# Binder mutations against a bacterial antibiotic biosynthesis monooxygenase

The target is a bacterial antibiotic biosynthesis monooxygenase.

Target sequence: MNKNIDTTKTISLYGFLRPKKGYEEELRKSLLSLVQPTRSEEGSLIYNVHEEKDGSFFLYEVWRSQEDLDKHWQQPYLKNFMSKVEILLDEKVAYSGKLISGLSD

Starting minibinder sequence: SPPNGVDLSDADAAYTRLMFAFMNSSGTREELEELLRHVAAFERVFDLLTPGEQERAAASRAAADAIKARVERQLQ

Modelled complex:
Amino acid sequence: MNKNIDTTKTISLYGFLRPKKGYEEELRKSLLSLVQPTRSEEGSLIYNVHEEKDGSFFLYEVWRSQEDLDKHWQQPYLKNFMSKVEILLDEKVAYSGKLISGLSD
Amino acid sequence: SPPNGVDLSDADAAYTRLMFAFMNSSGTREELEELLRHVAAFERVFDLLTPGEQERAAASRAAADAIKARVERQLQ
Repeated sequence: MNKNIDTTKTISLYGFLRPKKGYEEELRKSLLSLVQPTRSEEGSLIYNVHEEKDGSFFLYEVWRSQEDLDKHWQQPYLKNFMSKVEILLDEKVAYSGKLISGLSD
Repeated sequence: SPPNGVDLSDADAAYTRLMFAFMNSSGTREELEELLRHVAAFERVFDLLTPGEQERAAASRAAADAIKARVERQLQ
């Protein structure tokens, strides 16, 4: 457990992504390719990709701070993914929130 | 920097504001119209960059273009 995390500053993100018909495997591969580079960022506390029964994806992320999330958005690998969102995605819904219960041990 | 000049840090800031709006959008018409304003703000800064700076910001421009295309489709 990282004891120097200020949970009053963390950001939780949920992303729900439905692939366009015919792009299911490409979206899957693209999302998985984000995992290792994202988890290597110091500010990434949680970065999990989930596949749903209908072939959609759900991402759950926790970031140390908004500043760290802004740095993530500046990463070339993420900008490359974002350049494909109209081609790959049928629907995208995203939410953010503040963690109020603290991180578990 | 000169008062009328922009540089990559200005483009990074405009891109970050666009990304914040995009990641927090629930897809209402009002939010989609706001996204187009953020795209336009980024485009104005991008167009003022030097050609070398535009090359360095090409990934941000491509991402903004994809967001714009998606938002325009959703508004139709």

All structures and binding outcomes here are computed rather than measured.

## 1. A63->I

In the binder's A63->I variant, predicted recognition of the target is far poorer than in the starting design, which remains the baseline. A63, on helix 3, rests against target M82. With isoleucine there is no reliable bound structure, so one can only infer that a branched side chain is too bulky here.

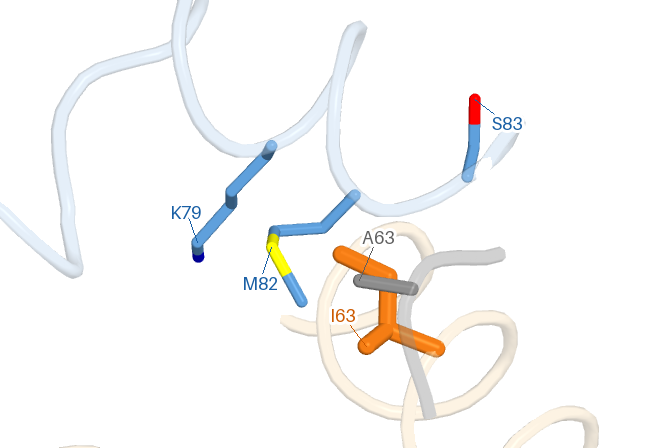
A63->I near target K79, M82 and S83, with the old side chain gray, the new one orange and target residues blue. These views use one predicted model apiece and draw its polar contacts as dashes; the discussion ignores those that don't recur across predictions.

## 2. M19->R and A59->S

In silico, M19->R with A59->S should sharply lower affinity, and both are dropped. M19, on helix 1, lies against target W73 and M82, while A59, on helix 3, touches target K79. The variant cannot be placed with confidence. A charge between two hydrophobic residues is a plausible cause, but this step does not separate the mutations.

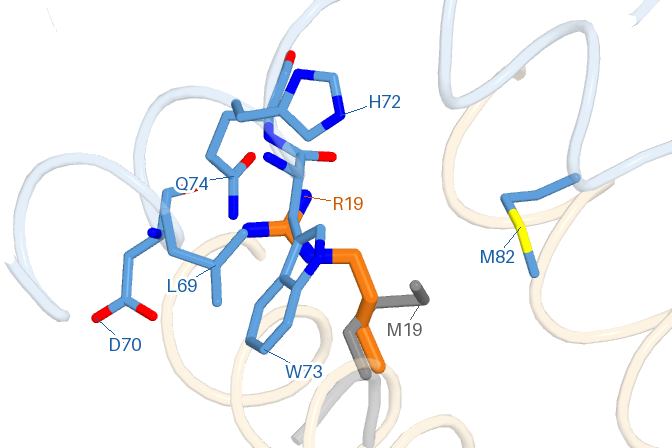
M19->R laid onto the earlier design's pose, near target D70, W73, Q74 and M82.

## 3. A59->E

The modelled interface for A59->E is likely on a par with the baseline's. Glutamate keeps the contact with target K79 and also reaches target P76, but forms no salt bridge with the lysine. The position seems to have room for a longer side chain without rewarding this one, and A59 stays.

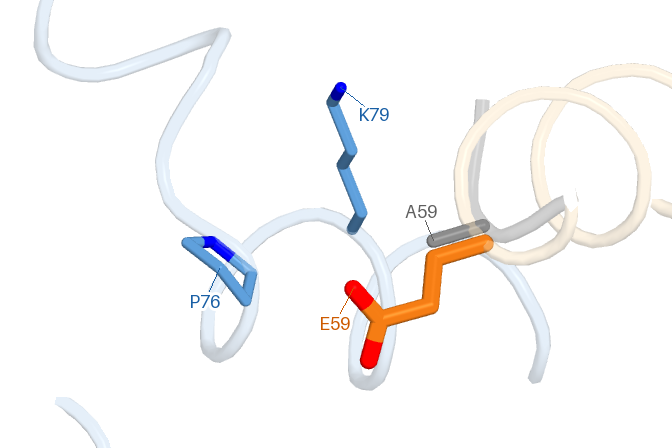
A59->E beside target P76 and K79.

## 4. M19->L and F22->M

With M19->L and F22->M, recognition is predicted to be much poorer. In the baseline, both helix 1 residues touch target M82, and F22 also meets target K92, hydrogen bonding to it through the backbone. No dependable pose shows which contacts suffer, and neither mutation is kept.

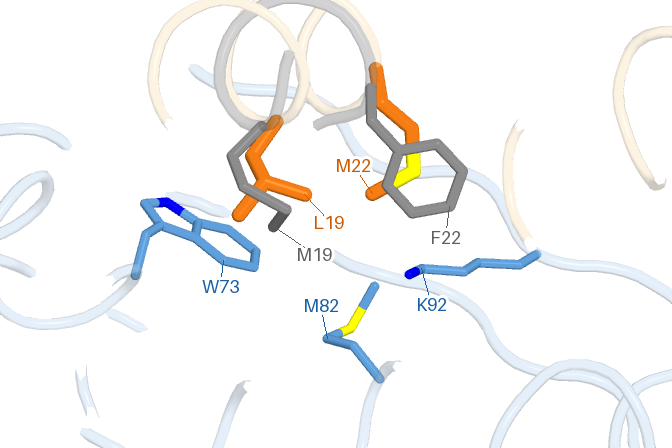
M19->L and F22->M with target W73, M82 and K92.

## 5. M19->L

Computationally, M19->L alone should greatly lower affinity, so it could account for the previous step's loss. Leucine is hydrophobic and similar in size to methionine, yet the binding mode is again uncertain. The fit against target W73 and M82 may depend on a flexible, unbranched chain. M19 stays.

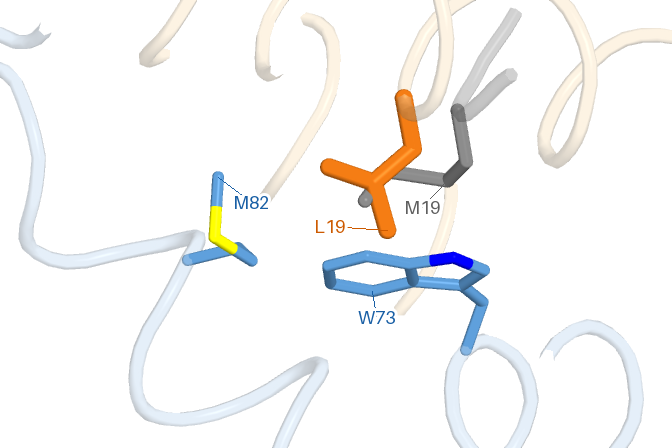
M19->L with target W73 and M82.

## 6. F20->R

The predicted interface for F20->R is likely far better than the baseline's. F20, on helix 1, lies against target Q66 and W73. Arginine preserves both contacts and adds a salt bridge to target D70. Its long stem probably replaces the ring's packing, while its charged tip serves a carboxylate that phenylalanine cannot. This variant becomes the baseline.

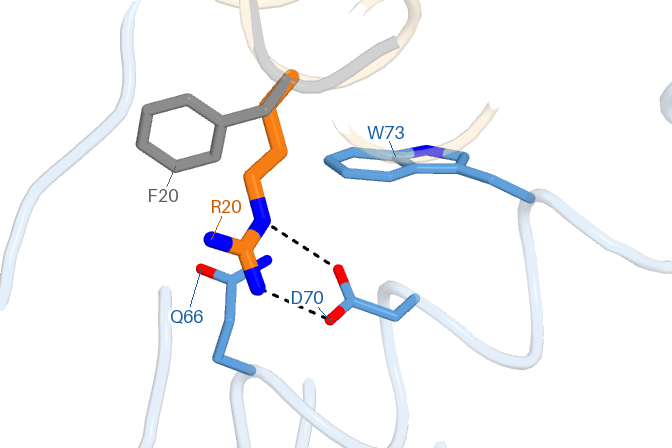
F20->R among target Q66, D70 and W73.

## 7. T16->Y

In the T16->Y variant, computed recognition is far poorer. T16, on helix 1, touches target D70 and hydrogen bonds to target Q74. Tyrosine keeps only the D70 contact, and a hydrogen bond from binder N24 to target S96 also disappears. The large ring may shift the helix, so T16 is retained.

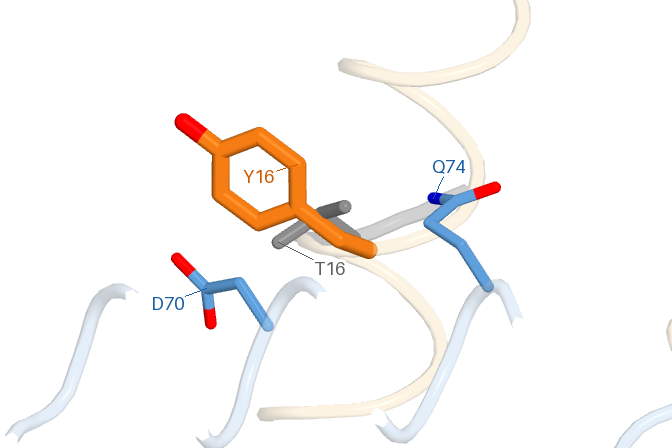
T16->Y beside target D70 and Q74.

## 8. M19->V and A66->F

In silico, M19->V with A66->F should weaken binding severely, and the baseline stands. Valine shortens the side chain facing target W73 and M82, while phenylalanine adds bulk where helix 3 meets target S83. Either could be harmful, and there is no trustworthy complex to inspect.

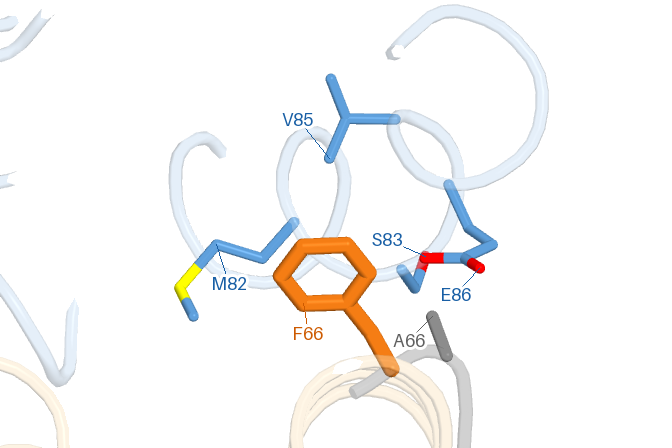
A66->F near target M82, S83, V85 and E86.

## 9. Y15->M

The modelled interface for Y15->M is likely much worse than the baseline's. Y15, on helix 1, leans on target K79, and aromatic rings offer a good surface for a lysine chain. The variant has no well-defined pose, so blaming the loss of that surface is an inference. Y15 remains.

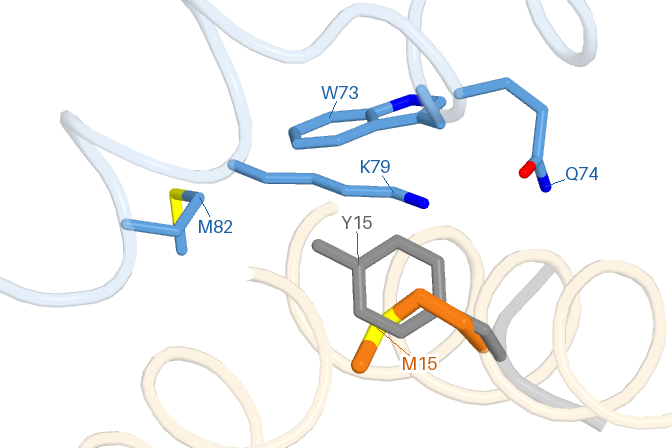
Y15->M near target W73, Q74, K79 and M82.

## 10. R20->N and N24->T

With R20->N and N24->T, predicted recognition is better, and both enter the baseline. N20 gives up the salt bridge but hydrogen bonds to target Q66, D70 and W73 while still resting on the tryptophan. T24 trades a hydrogen bond to target S96 for packing against it, and binder S26 now touches target Y95. An amide both donates and accepts hydrogen bonds, which may suit this polar patch, but the gain belongs to the pair.

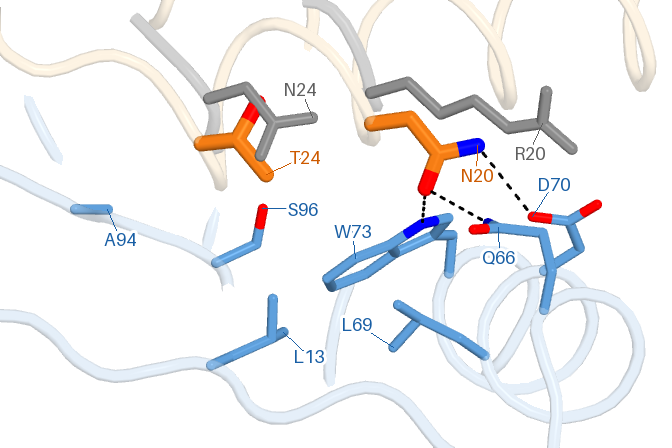
R20->N and N24->T with target Q66, D70, W73 and S96.

## 11. M19->I and R73->K

M19->I with R73->K is expected to lower affinity, and neither is carried forward. Isoleucine still touches target W73 and M82. On helix 3, lysine keeps the salt bridge to target E86 but loses arginine's hydrogen bonds to the backbone of target L89 and D90. Binder I67 also leaves target M82, and binder R70 loses its salt bridge to E86 and its bond to the D90 backbone. Either mutation could contribute to this loosening.

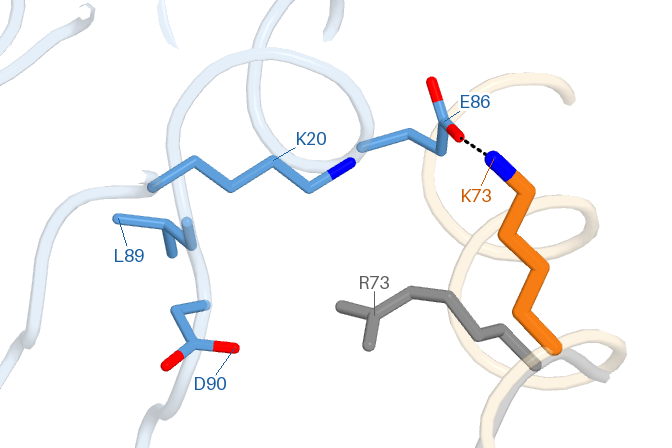
R73->K near target K20, E86, L89 and D90.

## 12. R70->Y

The computed interface for R70->Y is likely better than the baseline's. On helix 3, tyrosine still lies against target E86 and E91. It forgoes arginine's salt bridge to E86 and bonds to the backbone of target L89 and D90, hydrogen bonding to the target K92 backbone instead. Target D90 gains a salt bridge from binder R73 and a bond to its backbone from binder Q74, although R73 no longer packs against E86. The ring may let its neighbours take over the polar work. Y70 joins the baseline.

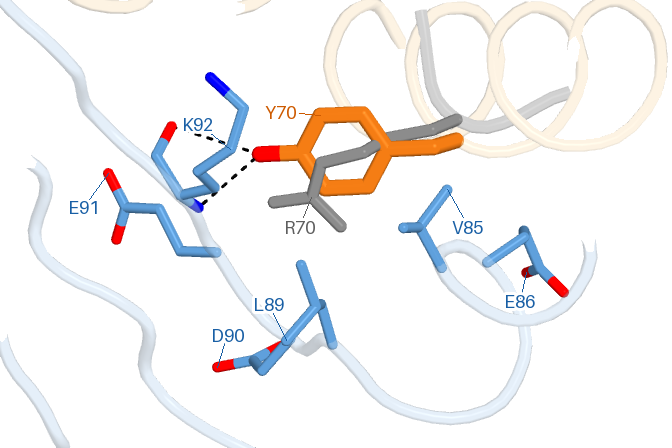
R70->Y with target E86, L89, D90, E91 and K92.

## 13. Y15->F and T24->S

In the variant with Y15->F and T24->S, predicted recognition is intact, and the baseline is unchanged. Phenylalanine keeps the contact with target K79, suggesting, alongside step 9, that the ring matters more than the hydroxyl. Serine, like threonine, only grazes target A94, Y95 and S96. Binder S25 gains a backbone hydrogen bond to target K92 without evident benefit.

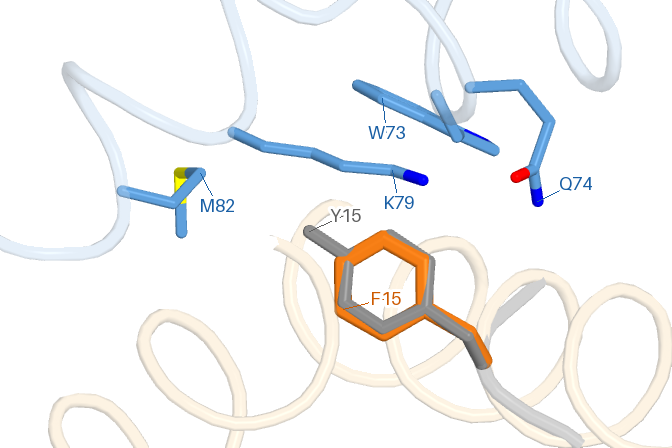
Y15->F near target W73, Q74, K79 and M82.

## 14. T24->S and Y70->F

In silico, T24->S with Y70->F should leave affinity about the same. Position 24 again makes only glancing contact. F70 loses the hydrogen bond to the target K92 backbone but nestles against target L89 and K92 as well as E86 and E91, and binder Y15 reaches target W73. Broader packing may offset the missing bond. Neither mutation is adopted.

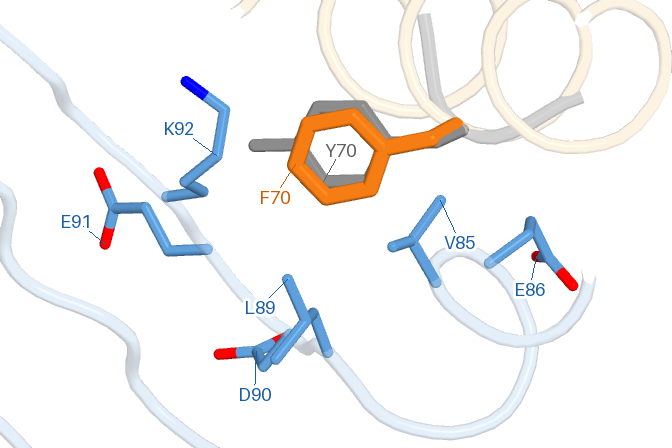
Y70->F with target E86, L89, E91 and K92.

## 15. D12->E and Y70->F

The modelled interface for D12->E with Y70->F likely matches that of the baseline, which is kept. On helix 1, E12 retains aspartate's packing and backbone hydrogen bond with target Q74 and adds a salt bridge to target K79. F70 behaves as in step 14. The new charge pair seems to add little, perhaps because water competes for it.

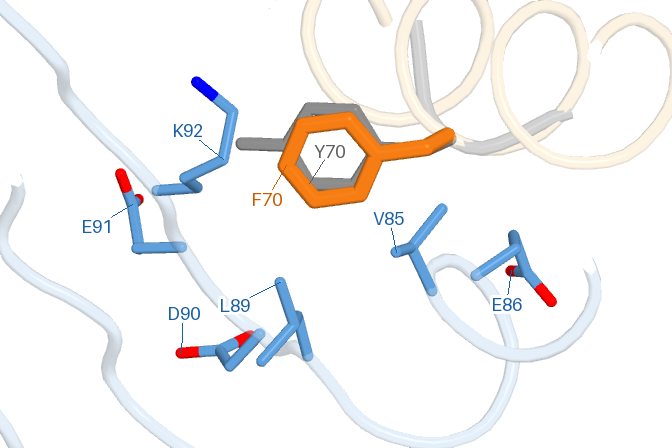
Y70->F beside target V85, E86, L89, D90, E91 and K92.

## 16. A66->R

In the A66->R variant, predicted recognition is poorer, so alanine stays. Arginine keeps the contact with target S83 and adds a salt bridge to target E86, while binder T24 settles against target S96. These added contacts do not explain the decline.

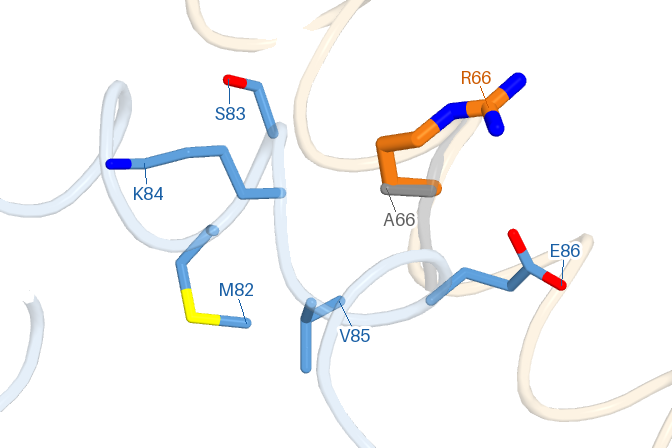
A66->R near target M82, S83, K84, V85 and E86.

## The final design and what the target wants

The best design comes from step 12. It differs from the start by F20->N, N24->T and R70->Y, is predicted to bind far better, and has a confidently modelled interface.

Final sequence: SPPNGVDLSDADAAYTRLMNAFMTSSGTREELEELLRHVAAFERVFDLLTPGEQERAAASRAAADAIKAYVERQLQ

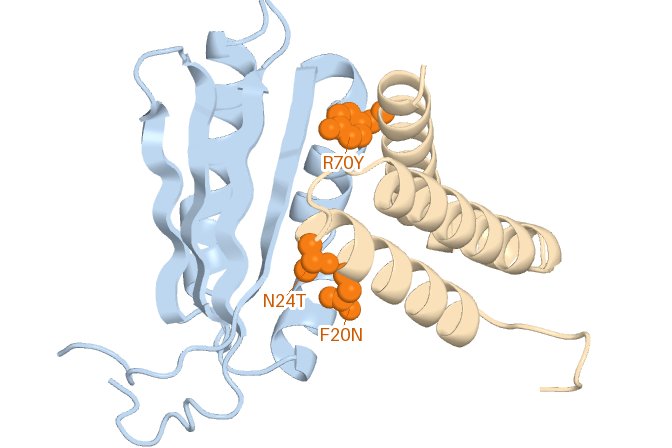
The final complex, with the target pale blue, the binder pale orange and side chains that differ from the start as orange spheres.

On binder helix 1, the predictions favor hydrophobic cover for target W73 and M82, supplied by M19, F22 and M23. Methionine is the safest choice at 19, as every variant replacing it fares worse, although only leucine is tested alone. Around this core, they favor an aromatic ring at 15 against target K79, a small hydrogen-bonding residue at 16 for target Q74, and a polar side chain at 20 that engages target D70 while touching W73.

On binder helix 3, they favor alanine at 63 and 66, facing target M82 and S83, and an aromatic ring at 70 against target E86 and E91. Arginine at 73 appears well suited to target E86, D90 and the nearby backbone.

Binder positions 12, 24 and 59 seem tolerant of the replacements tried. The predictions argue against added bulk at 16, 63 or 66, against removing the ring at 15, and against assuming that a salt bridge must help: a new one accompanies a large gain at 20, no clear change at 12 and a loss at 66.